Mutating a nanobody against an archaeal Ryr domain protein

The starting design was a 117-residue nanobody that sat against an archaeal ryanodine receptor (Ryr) domain-containing protein, using its framework as well as its CDR loops. All structures and outcomes here were computed, and none was confirmed by experiment.

Target sequence: MNSTTEIAEIAHETNRTYCQTLGDYSQVGWDFCEQWQRLSALDGVRAIERGIVTRPEESHENWWKHKEDEGWEYGEKKNYNKALGALTHPCMVPFNELPIEQQTKDHLFFAIVTTLLGR

Starting nanobody: QVQLQESGGGLVQAGGSLRLSCKASGIIVSLFRTTWYRQAPGKERELVALINISGSIKTVDSVKGRFTISRDNVQNTVYLEMNNLKPEDTAVYYCNAVNPQYDLNYWGQGTQVTVSS

Here is the predicted structure of the unmutated complex.
Amino acid sequence: MNSTTEIAEIAHETNRTYCQTLGDYSQVGWDFCEQWQRLSALDGVRAIERGIVTRPEESHENWWKHKEDEGWEYGEKKNYNKALGALTHPCMVPFNELPIEQQTKDHLFFAIVTTLLGR
Amino acid sequence: QVQLQESGGGLVQAGGSLRLSCKASGIIVSLFRTTWYRQAPGKERELVALINISGSIKTVDSVKGRFTISRDNVQNTVYLEMNNLKPEDTAVYYCNAVNPQYDLNYWGQGTQVTVSS
């Protein structure tokens, strides 16, 4: 039986490898991540384990709600600098309107976590 | 407009030293994890060293003790000091700035490092 940390690390490394197949090398290995990023992955695993997240789409929906609560809104270009205008993110759209690569990341995370939990 | 500009590459003899610079504009470098990657011909891009937003540093074992990453917030620049260079360090070196909280990811164009024996 995998621990929550082992599941989170496996899910992280799978996502990193998937990103590399798309030419995206921006993800760093589990031991190289900042602690908050590892804790965020653990929280994602725990949400599935506890039945709070029951579908892959819900991770995106929760992220979207959180961004709205922080004052972000939809924009084709990311803007994280309030001095330049509204905080905007292009992924603040319904799940089925996300690029397929983004949808795939949520599906992979959910599938890996549920599989390793024995569900 | 965000730019990461690498500089400091070049040709050096084995045992020599180089200092790479990654100067950022359009972002505040201390708000990003900055990572140096390298890619040799015919090989996959590999992480060399990084400095996290918190300032914590991680370095891969193959260059530990020889390469040092640092950040200068006044100059808005991240450095990679490379000492005791070996021919196997020959690669294009890339600077990458990521802020995972805001889903921001920027790359420099790369600088060539060539180590002759």
């Amino acid at each position: 039986m995998n621990s929550t940390t082992e599941i989170a690390e496996i899910a992280h490394e799978t996502n990193r490898t998937y990103c590399q197949t798309l030419g995206d090398y921006s993800q760093v290995g589990w031991d190289f991540c900042e602690q908050w990023q590892r804790l965020s992955a653990l929280d994602g695993v725990r949400a599935i384990e506890r039945g709070i997240v029951t579908r892959p789409e819900e991770s995106h929906e929760n992220w979207w709600k959180h961004k709205e609560d922080e004052g972000w809104e939809y924009g084709e270009k990311k803007n994280y600098n309030k001095a330049l205008g509204a905080l905007t993110h292009p992924c603040m759209v319904p799940f089925n309107e996300l690029p397929i690569e983004q949808q795939t990341k949520d599906h992979l995370f959910f599938a890996i976590v549920t599989t390793l939990l024995g569900r | 407009q965000v730019q990461l500009q690498e500089s400091g590459g070049g040709l050096v003899q084995a045992g020599g030293s180089l200092r790479l610079s990654c100067k950022a504009s359009g972002i505040i470098v201390s708000l990003f994890r900055t990572t140096w990657y390298r890619q040799a011909p015919g090989k996959e891009r590999e992480l060399v060293a990084l400095i996290n937003i918190s300032g914590s540093i991680k370095t891969v074992d193959s260059v530990k003790g020889r390469f040092t990453i640092s950040r200068d917030n006044v100059q808005n620049t991240v450095y990679l000091e490379m000492n005791n260079l070996k021919p196997e360090d020959t690669a294009v070196y890339y600077c990458n700035a990521v802020n995972p909280q805001y889903d921001l990811n920027y790359w420099g164009q790369g600088t060539q490092v060539t180590v002759s024996s």

Numbering runs sequentially along each chain, with no antibody scheme. The binder's framework and CDR2 covered the target's Tyr25, Val28, Phe32 and Glu34, while CDR3 reached the target's Trp36, Lys78, Tyr80 and His89. Below, mutated residues always belong to the binder, and the residues they touch to the target.

The first design combined I28T, N52L and Q101E. Ile28 had no steady contact, Asn52 in CDR2 rested on Glu34, and Gln101 in CDR3 grazed Trp36 and Lys67. In this variant, the binder's predicted hold on the target was stronger, and all three mutations were carried forward. Leu52 covered Cys33 as well as Glu34, Glu101 settled against Trp36, and Thr28 stayed free. The added packing may explain the gain.

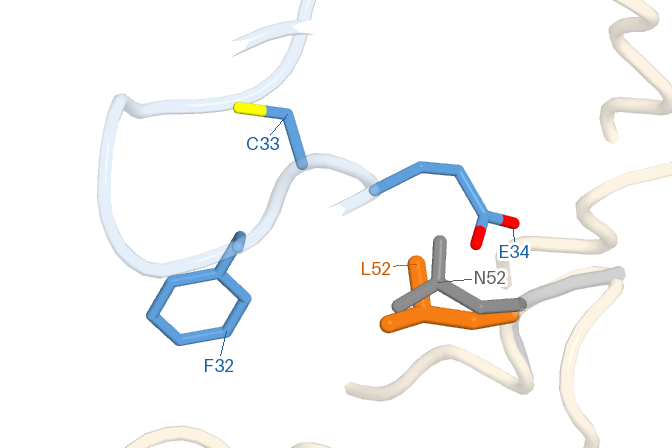
N52L beside target Phe32, Cys33 and Glu34, with the old side chain gray, the new one orange and the target's residues blue. Here and below, any dashes link polar atoms that lie close in one sampled model; the text follows the consensus of the predictions, so the two can differ.

Next came L31I in CDR1 and N99D in CDR3, where neither old residue had a steady contact. According to the prediction, this variant bound worse than the best design so far. Ile31 reached Tyr80 and Asp99 formed a salt bridge with Lys78, but the binder's Tyr102 left the target's Trp72 and Tyr80, and binder Glu101 moved from Trp36 to Trp63. The rearrangement may have cost more than it gained.

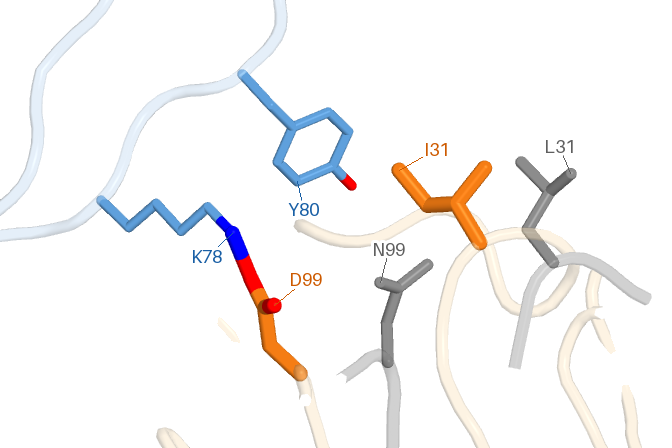
N99D and L31I with target Lys78 and Tyr80.

L31I was then paired with P100R, replacing a CDR3 proline that lay against Trp36 and Gln37. Predicted affinity stood below that of the best design so far. Arg100 touched Gln27 and Trp36, while Ile31 found no partner. The binder's Arg33 lost its hydrogen bond to the target's Gln37, a possible cause.

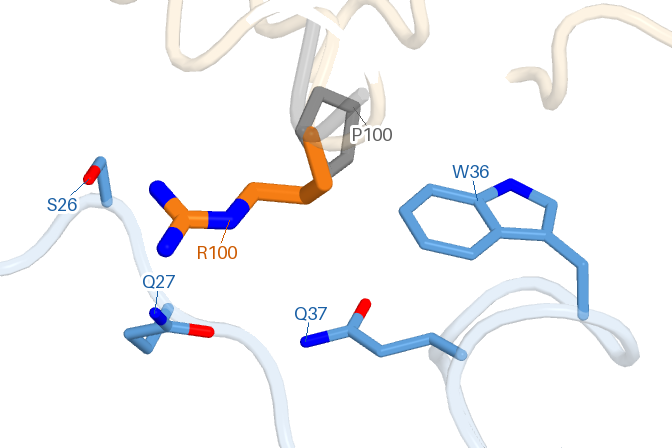
P100R with target Ser26, Gln27, Trp36 and Gln37.

Another design joined P100R to S54D and Y102G. Besides the proline's contacts, Ser54 had brushed Glu34 and Tyr102 had leaned on Trp72 and Tyr80. The modelled hold was weaker. Arg100 kept Trp36, but Gly102 made no steady contact and Asp54 put a negative charge beside Glu34. Lost packing and repulsion could both have contributed.

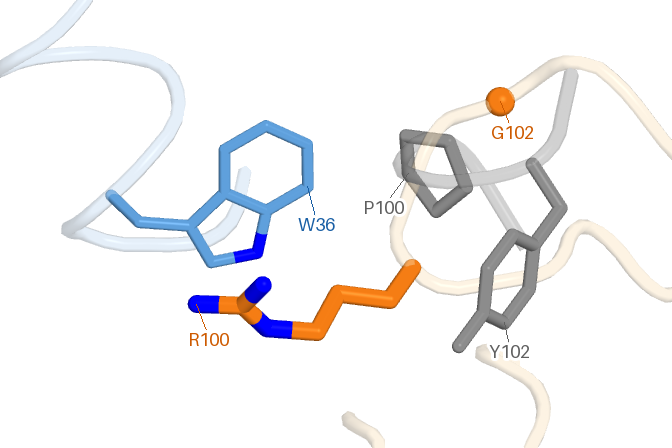
Y102G and P100R near target Trp36, with the old binder laid onto the new pose.

T34V, N99D and P100R followed. Of the old residues only Pro100 had steady partners, Trp36 and Gln37; Thr34 in CDR1 and Asn99 had none. The variant was predicted to bind better than the best design so far, and it took over. Val34 stayed free and Arg100 lay on Trp36. Asp99 paired with Lys78, and the binder's Glu101 now formed salt bridges with the target's Lys67 and Lys78. N99D and P100R had each appeared in weaker designs, so this charge network may need them together, though T34V could also have helped.

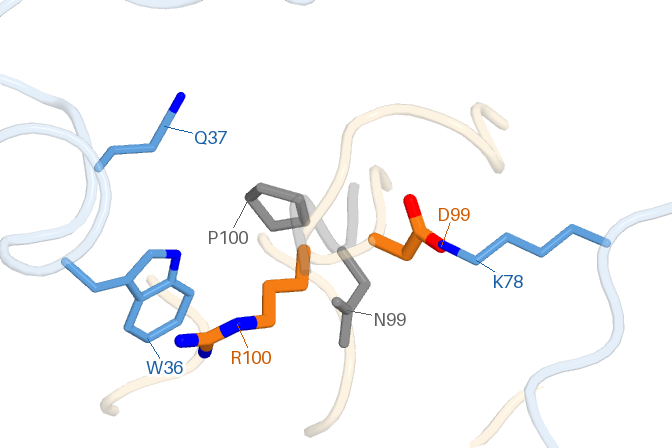
P100R and N99D with target Trp36, Gln37 and Lys78.

D103L and L104Y came next in CDR3. Asp103 had a salt bridge to Lys78 and a hydrogen bond to His89, while Leu104 nestled against Lys78 and Tyr80. Computed affinity fell far below that of the best design so far. Leu103 touched Lys78 and Pro90, and Tyr104 bonded to the Lys78 backbone but gave up Tyr80. Leucine cannot replace an acid's polar bonds, which probably hurt.

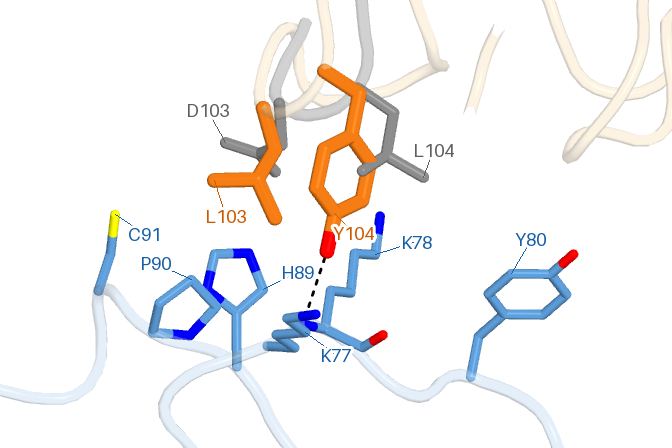
D103L and L104Y among target Lys78, Tyr80, His89 and Pro90.

K58E and D99T altered a CDR2 lysine that bonded to the backbone of Asp31 and rested on Phe32, and the aspartate paired with Lys78. The predicted hold was far weaker. No reliable binding arrangement emerged, so new contacts could not be read. Glutamate cannot donate lysine's hydrogen bond, and threonine cannot form a salt bridge; either might matter.

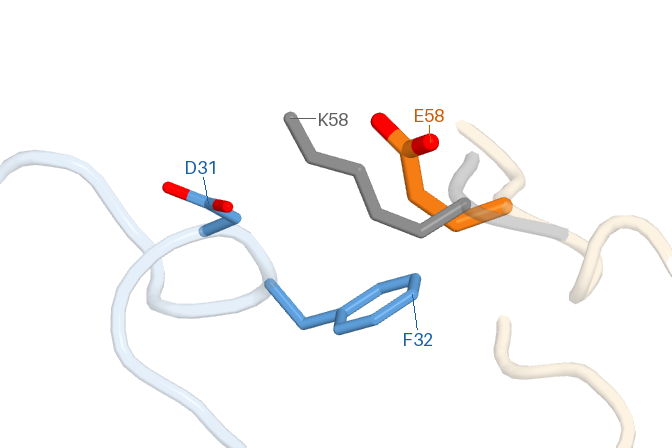
K58E with target Asp31 and Phe32.

The next design carried I27K, L50F and R100L. Ile27 in CDR1 skimmed Tyr80, Leu50 in CDR2 sat on Val28 and Phe32, and Arg100 lay on Trp36. By the prediction, it bound far worse than the best design so far, and its placement was uncertain. One possibility is that phenylalanine crowded a patch that leucine fitted.

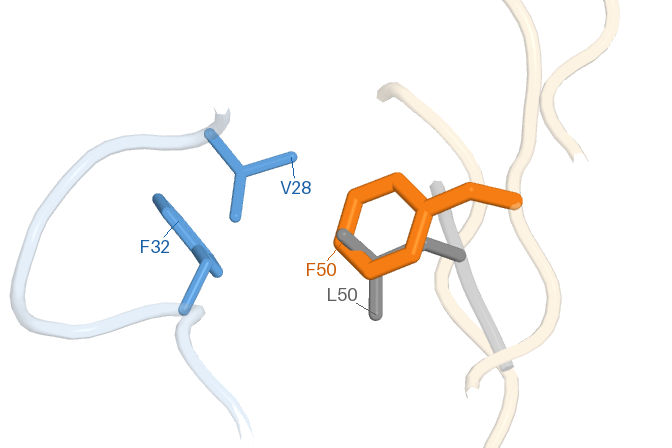
L50F with target Val28 and Phe32.

L50W revisited that leucine on Val28 and Phe32, alongside E101Q and N105R. Glu101 had bonded to Trp63, Lys67 and Lys78, and Asn105 in CDR3 to Asp24 and Ser26. Expected affinity was far lower, with no trustworthy structure. A still larger ring at position 50 and the loss of charge at 101 are both plausible causes.

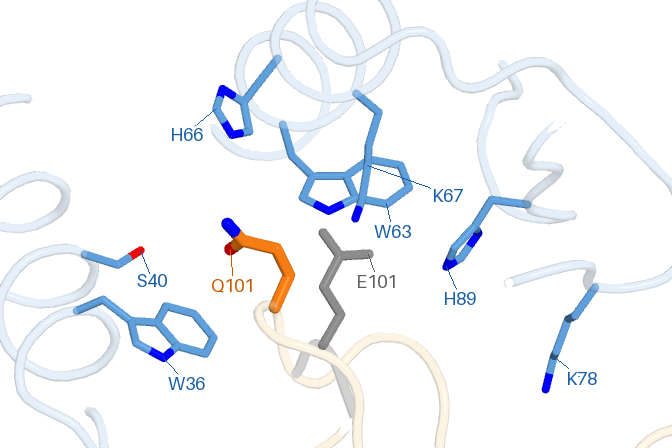
E101Q near target Trp63, Lys67, Lys78 and His89.

R100P and Y102R restored the proline in place of the arginine on Trp36 and replaced a tyrosine that now touched Gln27 and hydrogen-bonded to Gln37. The modelled hold was far weaker, and the binder found no convincing position. Moving the positive charge along CDR3 may have upset its pairing with the target's lysines.

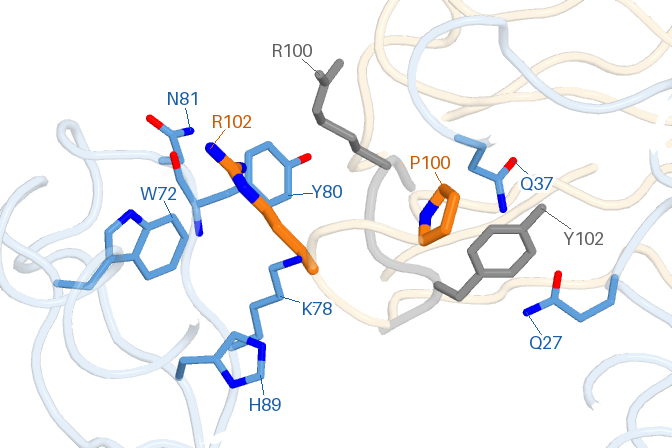
Y102R and R100P laid onto the earlier design's pose, near target Gln27, Gln37 and Lys78.

I27L, S54R and R100G changed residues that lightly touched Tyr80, lightly touched Glu34 and rested on Trp36, respectively. Predicted binding was far worse than for the best design so far, without a dependable pose. Glycine offers no side chain to Trp36 and may have loosened the loop.

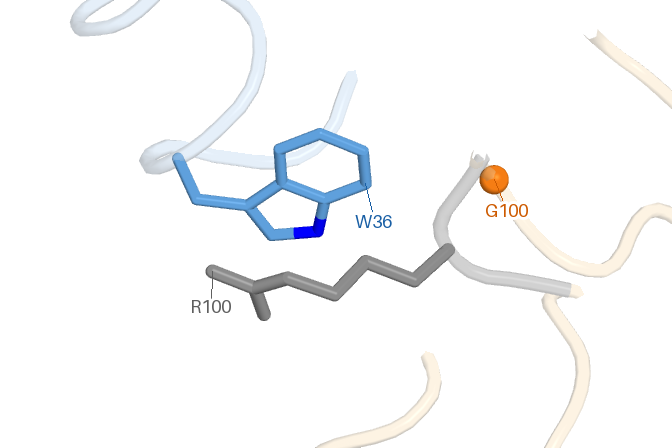
R100G beside target Trp36.

Then came I53R and N105E. Ile53 in CDR2 lay on Trp36 and bonded through its backbone to Glu34, while Asn105 bonded to Asp24 and Ser26. Computed affinity dropped far below that of the best design so far, and the complex was left unresolved. Glu105 might repel Asp24, and arginine might fit Trp36 less well than isoleucine did.

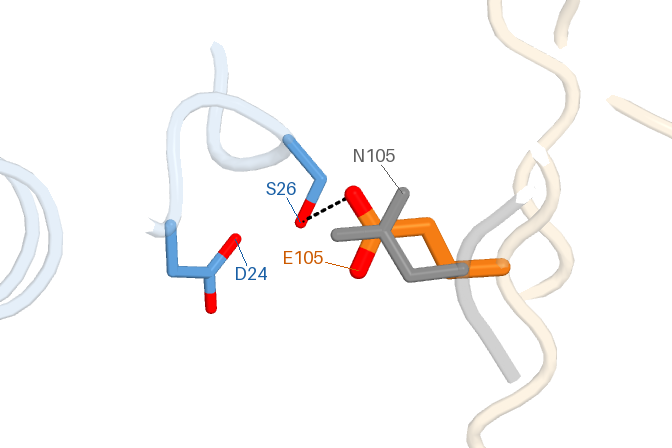
N105E with target Asp24 and Ser26.

D99S and R100K replaced the aspartate paired with Lys78 and the arginine on Trp36. The predicted hold was far weaker. Lys100 touched Trp36 and Gln37, but Ser99 had no steady partner, and the binder's Glu101 lost its salt bridges to the target's Lys67 and Lys78. This suggests that these CDR3 residues worked as a unit.

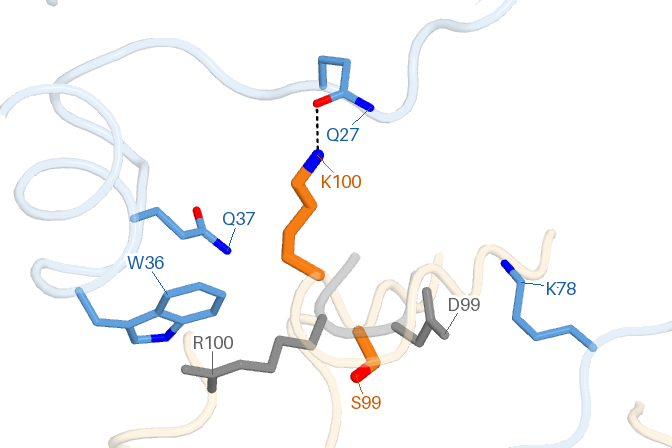
R100K and D99S with target Gln27, Trp36, Gln37 and Lys78.

D99Y, E101K and Y102R together changed the acid paired with Lys78, the acid bridging Lys67 and Lys78, and the tyrosine at Gln27 and Gln37. According to the prediction, the variant bound far worse, with no settled placement. Offering positive charges to a lysine-rich site probably worked against it.

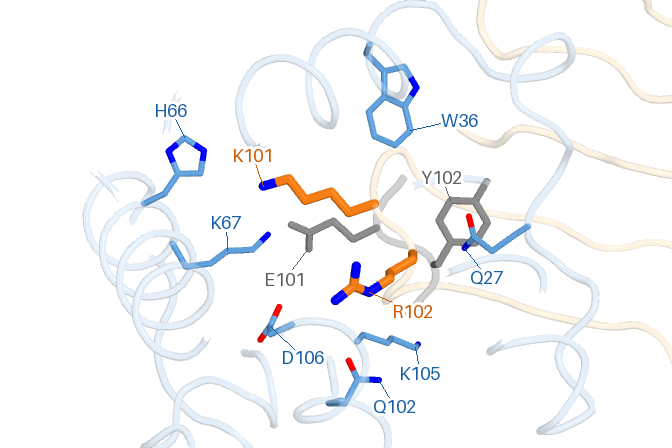
Y102R and E101K near target Gln27, Trp36, His66 and Lys67.

In the T35K, L50F and S54D design, the old Thr35 of CDR1 had grazed Val28, Leu50 had covered Val28 and Phe32, and Ser54 had brushed Glu34. Expected affinity stood far below that of the best design so far, and the geometry was unreliable. Crowding around Val28 or repulsion from Glu34 could be responsible.

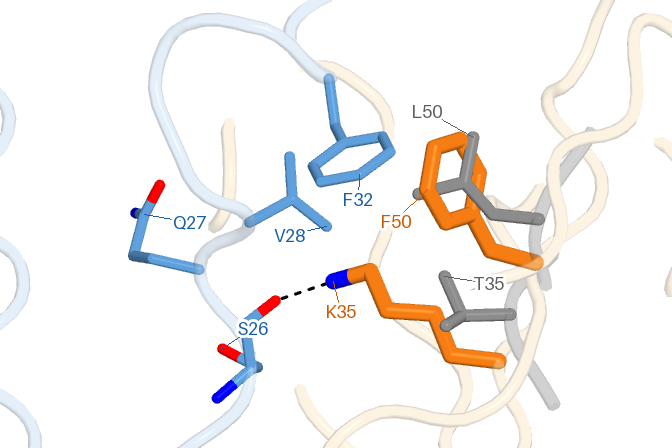
L50F and T35K with target Ser26, Gln27, Val28 and Phe32.

F32Y and L52N followed. The binder's Phe32 in CDR1 lay against Tyr80, and Leu52 covered Cys33 and Glu34. The modelled hold was far weaker. Tyr32 hydrogen-bonded to Tyr80, but Asn52 no longer reached Cys33, and the binder's Ile53 lost its backbone bond to the target's Glu34. That fits a preference for leucine at 52, although F32Y may share the blame.

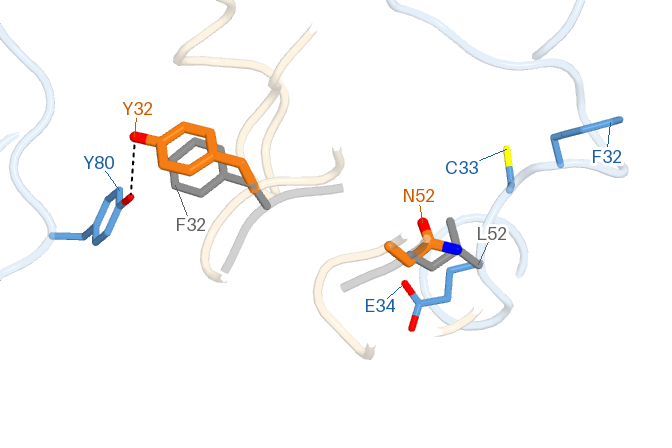
L52N and F32Y with target Phe32, Cys33, Glu34 and Tyr80.

T28I, S54D and R100P changed light contacts with Tyr80 and Glu34, and the arginine on Trp36. The variant was predicted to bind far worse than the best design so far. Ile28 was free, Asp54 again faced Glu34's like charge, and Pro100 touched Trp36 and Gln37. The binder's Asp99 and Glu101 both lost their salt bridges to the target's Lys78, hinting that Arg100 had helped position them.

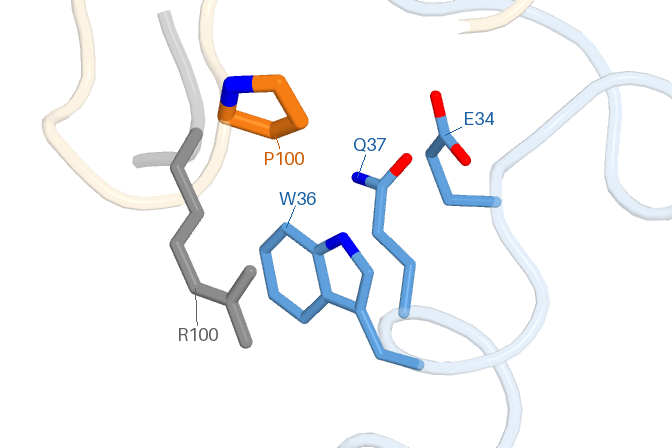
R100P with target Glu34, Trp36 and Gln37.

L31I returned with Y102Q. Leu31 only skimmed Tyr80, while Tyr102 touched Gln27 and hydrogen-bonded to Gln37. Predicted affinity rose above that of the best design so far, and both mutations were kept. Ile31 packed against Tyr80, and Gln102 retained the Gln37 bond with a smaller side chain. L31I had also appeared in weaker designs, so any benefit from it probably depended on its surroundings.

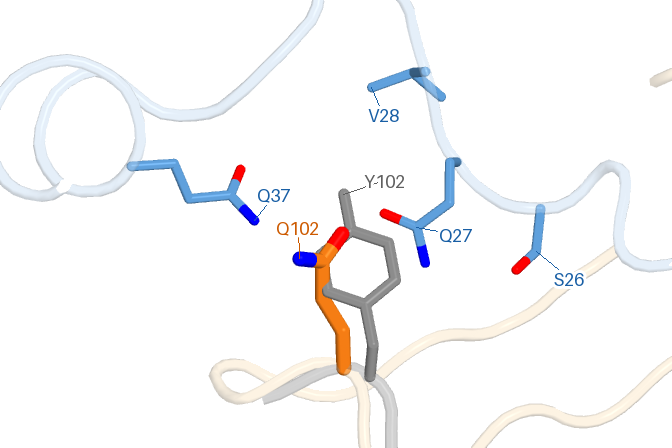
Y102Q with target Ser26, Gln27, Val28 and Gln37.

V98T and N105H altered a CDR3 valine grazing Ser26 and the asparagine bonded to Asp24 and Ser26. The predicted hold was essentially unchanged, and neither mutation was kept. Thr98 still grazed Ser26, while His105 rested on it without the hydrogen bonds. A new bond from binder Ser54's backbone to target Glu34 may have compensated.

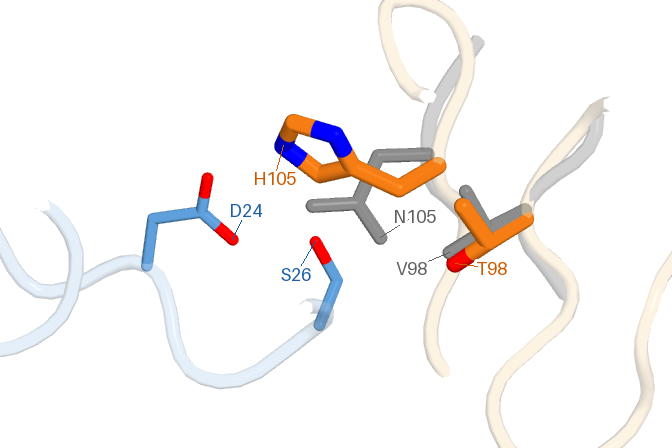
N105H and V98T with target Asp24 and Ser26.

The best design overall carried I28T, L31I, T34V, N52L, N99D, P100R, Q101E and Y102Q. It had a confidently modelled interface and was predicted to bind far better than the start.

Final nanobody: QVQLQESGGGLVQAGGSLRLSCKASGITVSIFRVTWYRQAPGKERELVALILISGSIKTVDSVKGRFTISRDNVQNTVYLEMNNLKPEDTAVYYCNAVDREQDLNYWGQGTQVTVSS

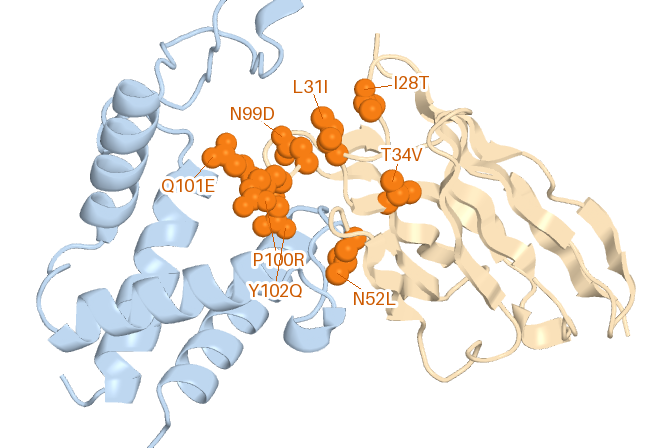
The whole final complex, with the target pale blue, the binder pale orange and the side chains that differ from the start as orange spheres.

For this target, the predictions favor acids at binder positions 99, 101 and 103, facing the target's Lys67, Lys78 and His89, with arginine at 100 against Trp36. They also favor leucines at binder positions 50 and 52 over the target's Val28, Phe32, Cys33 and Glu34. The best design had Ile31 on the target's Tyr80, Gln102 bonded to its Gln37, and Lys58 bonded to its Asp31 backbone.

The changes to avoid appear to be removing the CDR3 acids, placing an aromatic ring at 50 or arginine at 102, and putting an acid at 54 beside the target's Glu34. Every mutation was made alongside others, so these preferences are inferences from combinations.